# Mutating a minibinder against coactosin-like protein

The target was coactosin-like protein from Neoptera.

Target sequence: MFGGMQMTTSVDTASVRAAYEDVRSDSTDTQWAVFKFDGSRIACADTGSDFDKFKEHFSENERAFGYMRIQTGDEMSKRQKFIFITWIGPSVNILQRAKMSTDKAVMKNIVPNFAIELQLDQISEIDLKYFVEELNKAGGANYGTGIRDN

Starting binder: SDEAAIRELAPQYAYEETKEFYIALTVWYKEENAKAPTRKLDRLMALFERTYRRALRQDRRDRRNGRPPRR

Predicted starting complex, target first:
């Protein structure tokens, strides 16, 4: 598991960028992209629209990134928001976990437009309601919530 | 374990690879410490600092012995 690790990460920029543009496009059904490691190289592993298929990509022994389009519940206008996801499975060793702290910056340069980023390590956090809640906090944090020392 | 992974670093990696791991761990440590400072995090960084220093000393000895160019 630890052996054979390469510290230098590369990115298949073409596949990642194409998936990013697809998710952002209003003319396709694509709602999400998943980026995974093939050795030391990060590439687009899948795209799709089914949330359950998205969730299936994240396991306790893997590292991955996600990019997802989410329609918010804004009654005045329906808005498309994008989130960047860094997944670090809880069984991933310390060396690989540490590398994700620097590798995510590389990915953000290729897929730069998103409203929030989330770093996740529990499958239960891969949840559309939770993502919407995090988007709402970023867009209107603390409005009308002074009741509870929040 | 995280300690075991760090202890394996020195016998597997040259100084330059250990340095890259040290940089990554330093960034990771800052992020984790900002969430929740713990003695476990501090012990892990102290362990790695010793591993890094050992690798540096070995590299310096190798250079003094007139061995091939370094990276």
């Amino acid at each position: 598991m630890f052996g054979g690790m390469q510290m230098t990460t590369s990115v298949d920029t073409a596949s990642v960028r194409a998936a990013y543009e697809d998710v952002r496009s209003d003319s396709t059904d694509t709602q999400w992209a998943v980026f995974k490691f093939d050795g030391s190289r990060i590439a687009c592993a899948d795209t799709g629209s089914d949330f359950d298929k998205f969730k299936e990509h994240f396991s306790e022994n893997e590292r991955a990134f996600g990019y997802m389009r989410i329609q918010t519940g804004d009654e005045m206008s329906k808005r498309q928001k994008f989130i960047f996801i860094t997944w670090i499975g809880p069984s991933v060793n310390i060396l690989q976990r540490a590398k994700m702290s620097t590798d995510k910056a590389v990915m953000k340069n290729i897929v730069p437009n998103f409203a929030i980023e989330l770093q996740l390590d529990q499958i239960s956090e891969i949840d559309l309601k939770y993502f919407v809640e995090e988007l709402n906090k970023a867009g209107g944090a603390n409005y009308g919530t002074g009741i509870r020392d929040n | 374990s995280d300690e075991a992974a760090i202890r394996e670093l020195a016998p597997q990696y040259a100084y330059e690879e250990t340095k890259e791991f040290y940089i990554a761990l330093t960034v990771w440590y800052k992020e984790e410490n900002a969430k929740a400072p713990t003695r476990k995090l501090d012990r892990l960084m102290a362990l790695f600092e010793r591993t890094y220093r050992r690798a540096l000393r070995q590299d310096r000895r190798d250079r003094r012995n007139g061995r091939p160019p370094r990276r």

Every structure and every effect on binding described here was computed, not measured.

## Trial 1: E20K and E31D

Relative to the starting design, the first template, E20K and E31D gave a far poorer predicted binder. In binder helix 2, Glu20 had only grazed target Met7 and Thr8, but Glu31 had formed a hydrogen bond with target Ser101 and a salt bridge with Lys104. The variant could not be placed reliably. The shorter aspartate may have fallen short of these partners, although the charge reversal at position 20 could also have contributed.

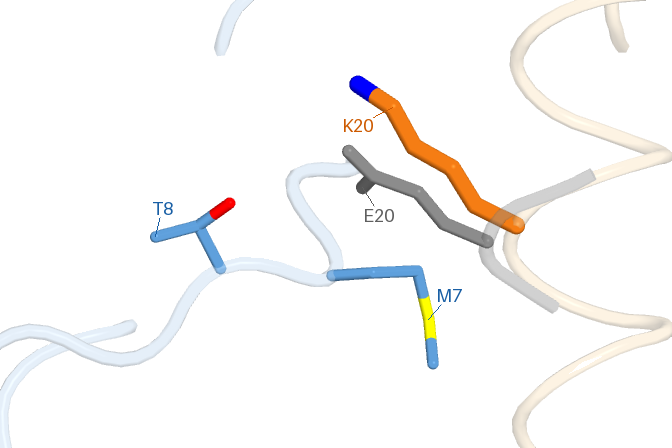
E20K beside target Met7 and Thr8, with the old side chain gray, the new one orange and target residues blue. In every panel, a dashed line is a polar contact in that particular model; the text follows the consensus of the predictions, so the two can differ.

## Trial 2: E17P

After E17P, the modelled interface was plausibly far less stable. Binder Glu17 had made no lasting target contact, yet the variant had no dependable binding position. Proline lacks a backbone amide hydrogen and may have distorted helix 2.

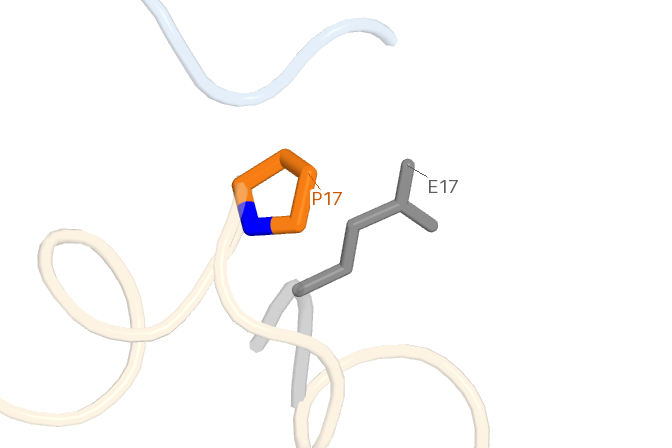
E17P overlaid on the template's pose, with no target residue near enough to draw.

## Trial 3: L9K

Computed against the template, L9K was negative for binding. Leu9, in binder helix 1, had no stable target partner, and the variant's placement was uncertain, so contacts offered no explanation. A charge may have been unwelcome near the target's hydrophobic surface.

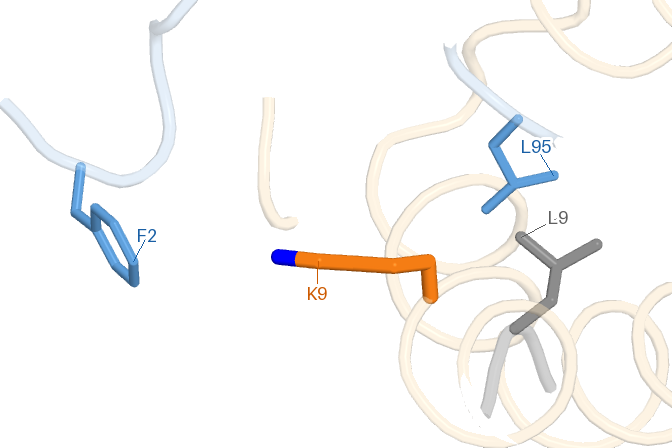
L9K with target Phe2 and Leu95.

## Trial 4: F21L and F48M

The variant carrying F21L and F48M was the stronger predicted binder and became the template. In helix 2, binder Phe21 had rested against target Met7 and Leu95, whereas Leu21 met Leu95 and Lys99. Binder Met48, in helix 3, brushed target Leu95, where Phe48 had made no regular contact, and binder Glu17 now reached target Met7. The more flexible side chains may have fitted better around Leu95, but neither mutation was tested alone.

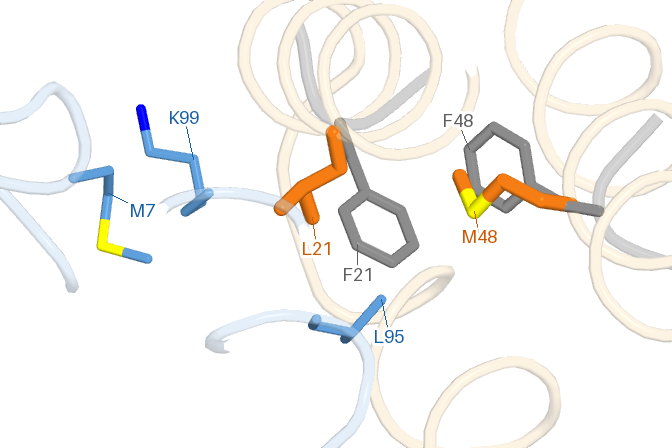
F21L and F48M with target Met7, Leu95 and Lys99.

## Trial 5: E17Y

When E17Y was modelled, it appeared to impair binding severely. Binder Glu17 had lain against target Met7, and with tyrosine no convincing complex emerged. The ring may have been too bulky beside the target's N-terminal loop.

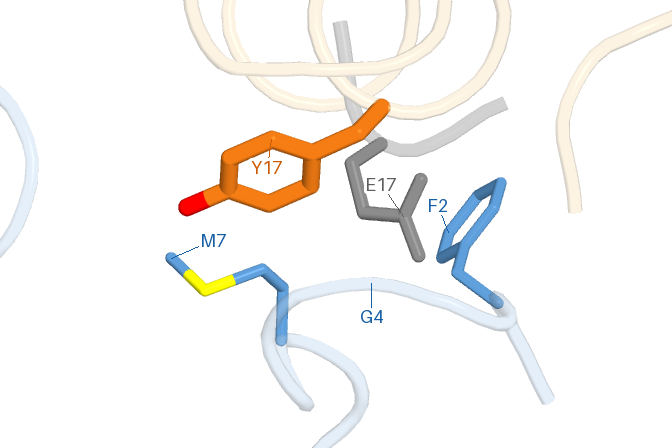
E17Y with target Phe2, Gly4 and Met7.

## Trial 6: A5Q, L25M and W28I

A5Q, L25M and W28I were predicted to render the binder far less potent. Binder Leu25 and Trp28 had both covered target Ile94 and Ala98, while Ala5 in binder helix 1 had skimmed Ile94 and Leu95. The variant found no reliable placement. Losing the broad tryptophan ring was a plausible cause, though inseparable from the other mutations.

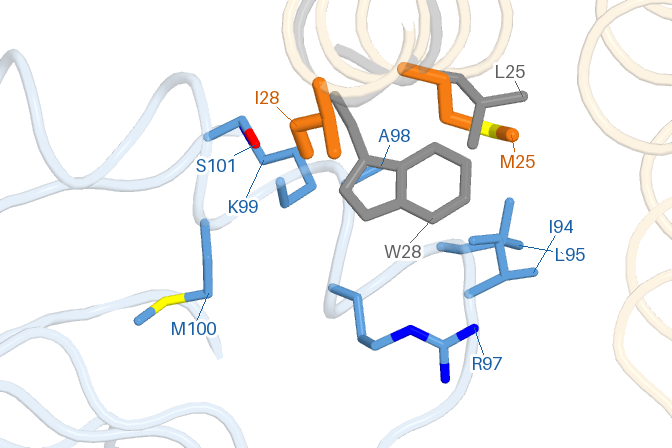
W28I and L25M overlaid on the template's pose, with target residues including Ile94, Arg97 and Ala98.

## Trial 7: Y15F, L25F and N33M

Relative to the template, Y15F, L25F and N33M, all in helix 2, made a far better predicted binder and were carried forward. Binder Phe25 kept leucine's contacts with target Ile94 and Ala98; positions 15 and 33 had no consistent contacts before or after. Binder Ala5, Ala24 and Trp28 gained packing against target Leu95, Thr102 and Arg97, respectively. Meanwhile, binder Asp2 lost its salt bridge to target Arg97, and binder Ile6 and Glu17 parted from target Ile94 and Met7. The larger ring may have filled the space over the small Ala98, but its contribution was not isolated.

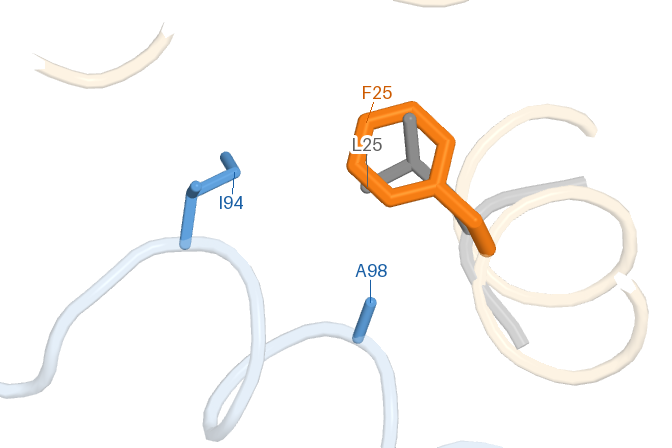
L25F with target Ile94 and Ala98.

## Trial 8: P11I and E31H

With P11I and E31H, the computed interface was plausibly much less stable. Binder His31 kept neither glutamate's hydrogen bond to target Ser101 nor its salt bridge to Lys104. Position 11, in helix 1, held no target contact in either form. New packing elsewhere, including binder Ile6 against target Ile94, did not compensate. Like trial 1, this suggested a need for glutamate's charge and reach, although both trials included a second mutation.

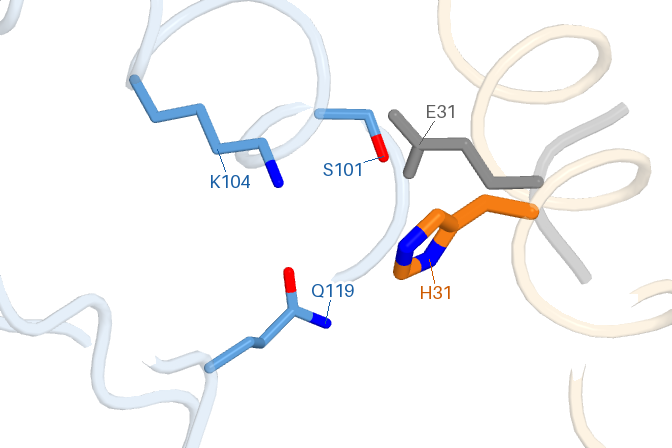
E31H with target Ser101, Lys104 and Gln119.

## Trial 9: A5K and L21F

The computed outcome of A5K with L21F was essentially flat, and the template was kept. Binder Lys5 extended alanine's contact with target Leu95 to Asn93 and Ile94, while binder position 21 exchanged target Met7 for Leu95. The mutations may each have been neutral or may have cancelled out.

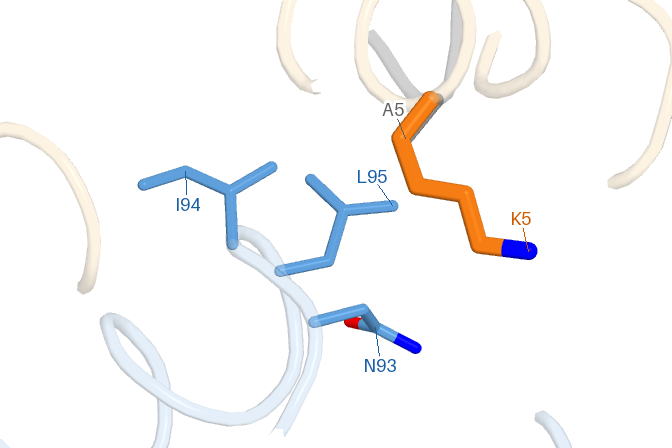
A5K with target Asn93, Ile94 and Leu95.

## Trial 10: L9A

Built from the template, the L9A variant was the stronger predicted binder and replaced it. Binder Leu9 had by now come to lie against target Leu95, a contact that alanine gave up. Binder Phe25 gained Leu95 instead, and binder Glu17 regained target Met7, although binder Ala24 lost target Thr102. A small, uncharged residue may have let helix 2 settle more favorably, which the long, charged lysine of trial 3 would not have allowed.

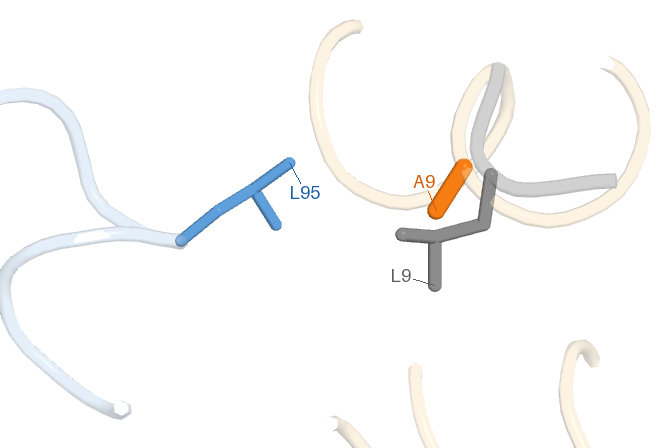
L9A with target Leu95.

## Trial 11: A5M, Y13E and R71Y

Modelled together, A5M, Y13E and R71Y appeared to impair binding. Binder Met5 packed against target Asn93, Ile94 and Leu95, more fully than alanine had. However, replacing the binder's loop residue Tyr13 removed its contacts with target Met5 and Met7, and binder Glu17 also lost Met7. Terminal position 71 remained unengaged. Methionines pair well with aromatic rings, so losing Tyr13 was the likeliest cause.

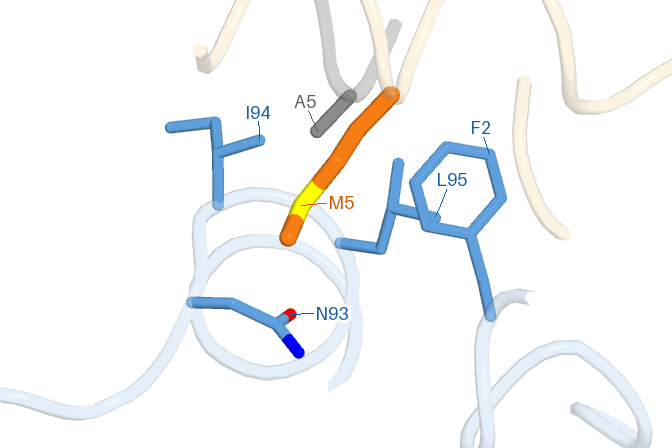
A5M with target Phe2, Asn93, Ile94 and Leu95.

## Trial 12: E20L, E32Q and A36R

E20L, E32Q and A36R rendered the binder far less potent in the prediction. Binder Glu20 had packed against and hydrogen-bonded to target Thr8; leucine did neither. Binder position 32 lost a faint contact with target Gln119, and loop position 36 stayed unengaged. Binder Ala24 and Phe25 also lost target Lys99 and Leu95, respectively, despite new contacts elsewhere. The missing hydrogen bond may have mattered, but the three effects could not be separated.

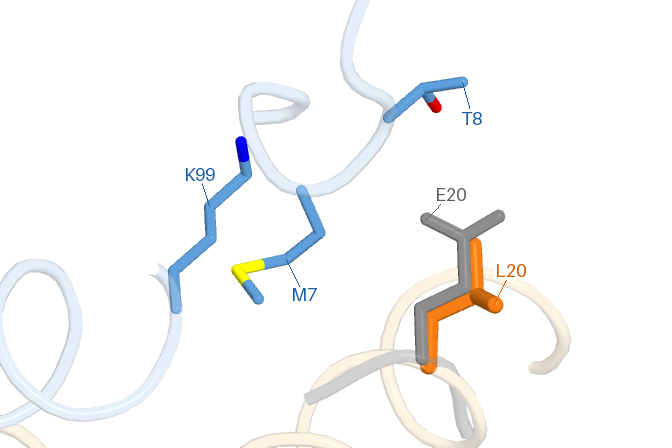
E20L with target Met7, Thr8 and Lys99.

## Trial 13: R54E

Relative to the template, R54E gave a roughly equivalent predicted binder and was not retained. Neither residue at this helix 3 position engaged the target, which probably explained why reversing the charge mattered little.

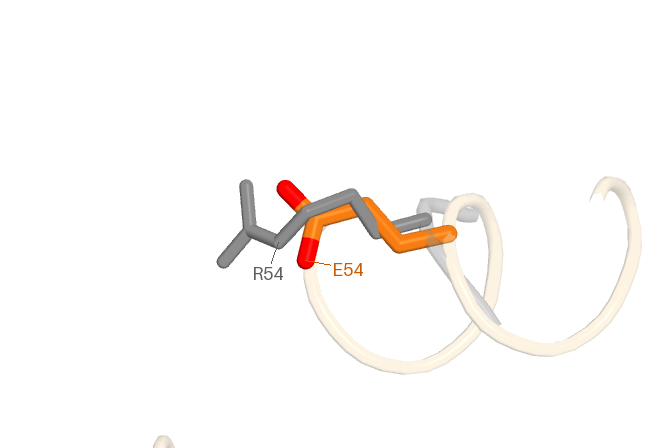
R54E, with no target residue near enough to draw.

## Trial 14: A14S

After A14S, the modelled interface was plausibly about as stable as before, and the template stood. This binder loop position made no persistent target contact with or without the added hydroxyl.

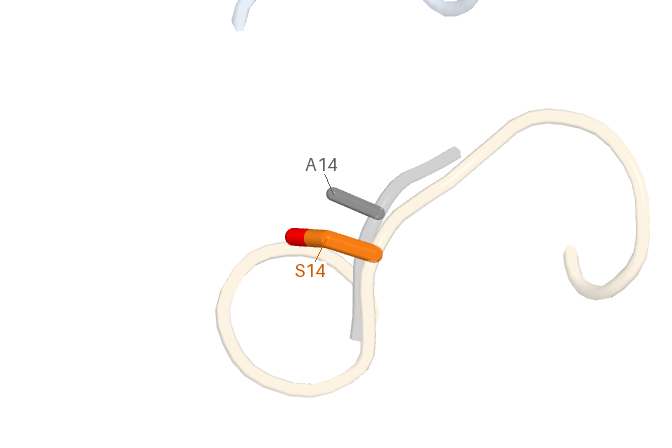
A14S, with no target residue within drawing range.

## Trial 15: R71E

Computed against the template, R71E was about neutral for binding and was not adopted. The binder's last residue had no regular target partner with either charge.

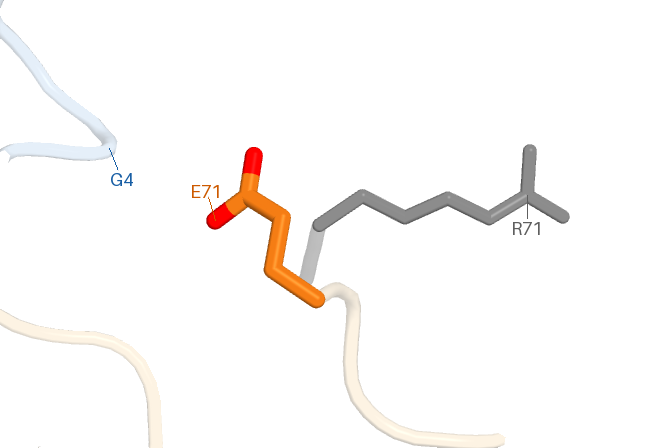
R71E with target Gly4.

## Trial 16: I6T

The I6T variant was a weaker predicted binder than the template. In helix 1, binder Ile6 had packed against target Ile94, whereas threonine only grazed Ile94 and Leu95. Binder Leu44 gained contact with Ile94, but apparently could not make up for the smaller, more polar side chain.

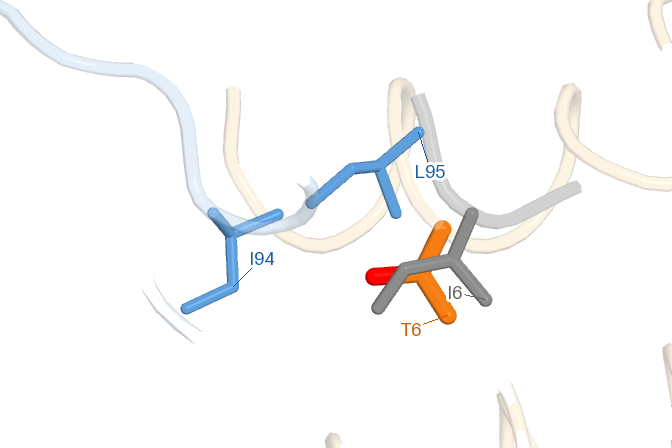
I6T with target Ile94 and Leu95.

## Trial 17: F25R

When modelled, F25R appeared to impair binding greatly. Binder Phe25 had spanned target Ile94, Leu95 and Ala98; arginine merely brushed Ala98, and the binder shifted. Binder Tyr13 lost target Met5, binder Trp28 lost target Arg97, and binder Glu20 lost its hydrogen bond to target Thr8. A restored salt bridge from binder Asp2 to Arg97 did not compensate. The hydrophobic patch probably could not accommodate a buried charge.

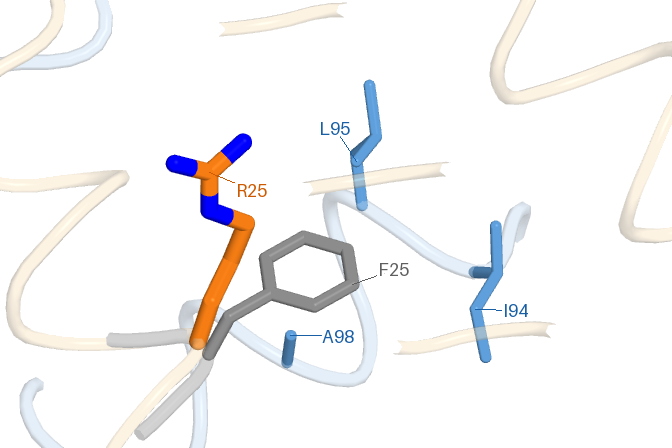
F25R with target Ile94, Leu95 and Ala98.

## The final design

The best design was the template from trial 10, carrying L9A, Y15F, F21L, L25F, N33M and F48M. It was predicted to bind far better than the starting design, with a confidently modelled interface.

Final binder: SDEAAIREAAPQYAFEETKELYIAFTVWYKEEMAKAPTRKLDRLMALMERTYRRALRQDRRDRRNGRPPRR

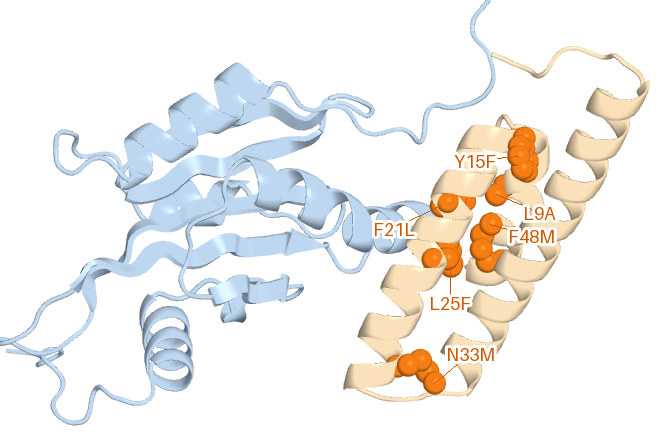
The final complex, with the target pale blue, the binder pale orange and the mutated side chains as orange spheres.

## What this target wants from a binder

The predictions favored hydrophobic cover for Ile94, Leu95 and Ala98 on the target helix. The binder supplied it through aromatic Phe25 and Trp28, aliphatic Ile6 and Leu21, and a small alanine nearby at position 9. Further along, binder Ala24 met target Lys99, and binder Val27 met target Ser101 and Thr102.

Around this core, the predictions appeared to favor binder Glu31 for target Ser101 and Lys104, and binder Glu20 for target Thr8. At the target's N-terminal methionines, they favored binder Glu17 and, probably, an aromatic ring at position 13.

The clearest choices to avoid were arginine at binder position 25, lysine at 9, threonine at 6, and proline or tyrosine at 17. Replacing binder Tyr13, Glu20, Trp28 or Glu31 was also disfavored, though only tested alongside other mutations. Charge reversals at the unengaged positions 54 and 71 offered no predicted gain.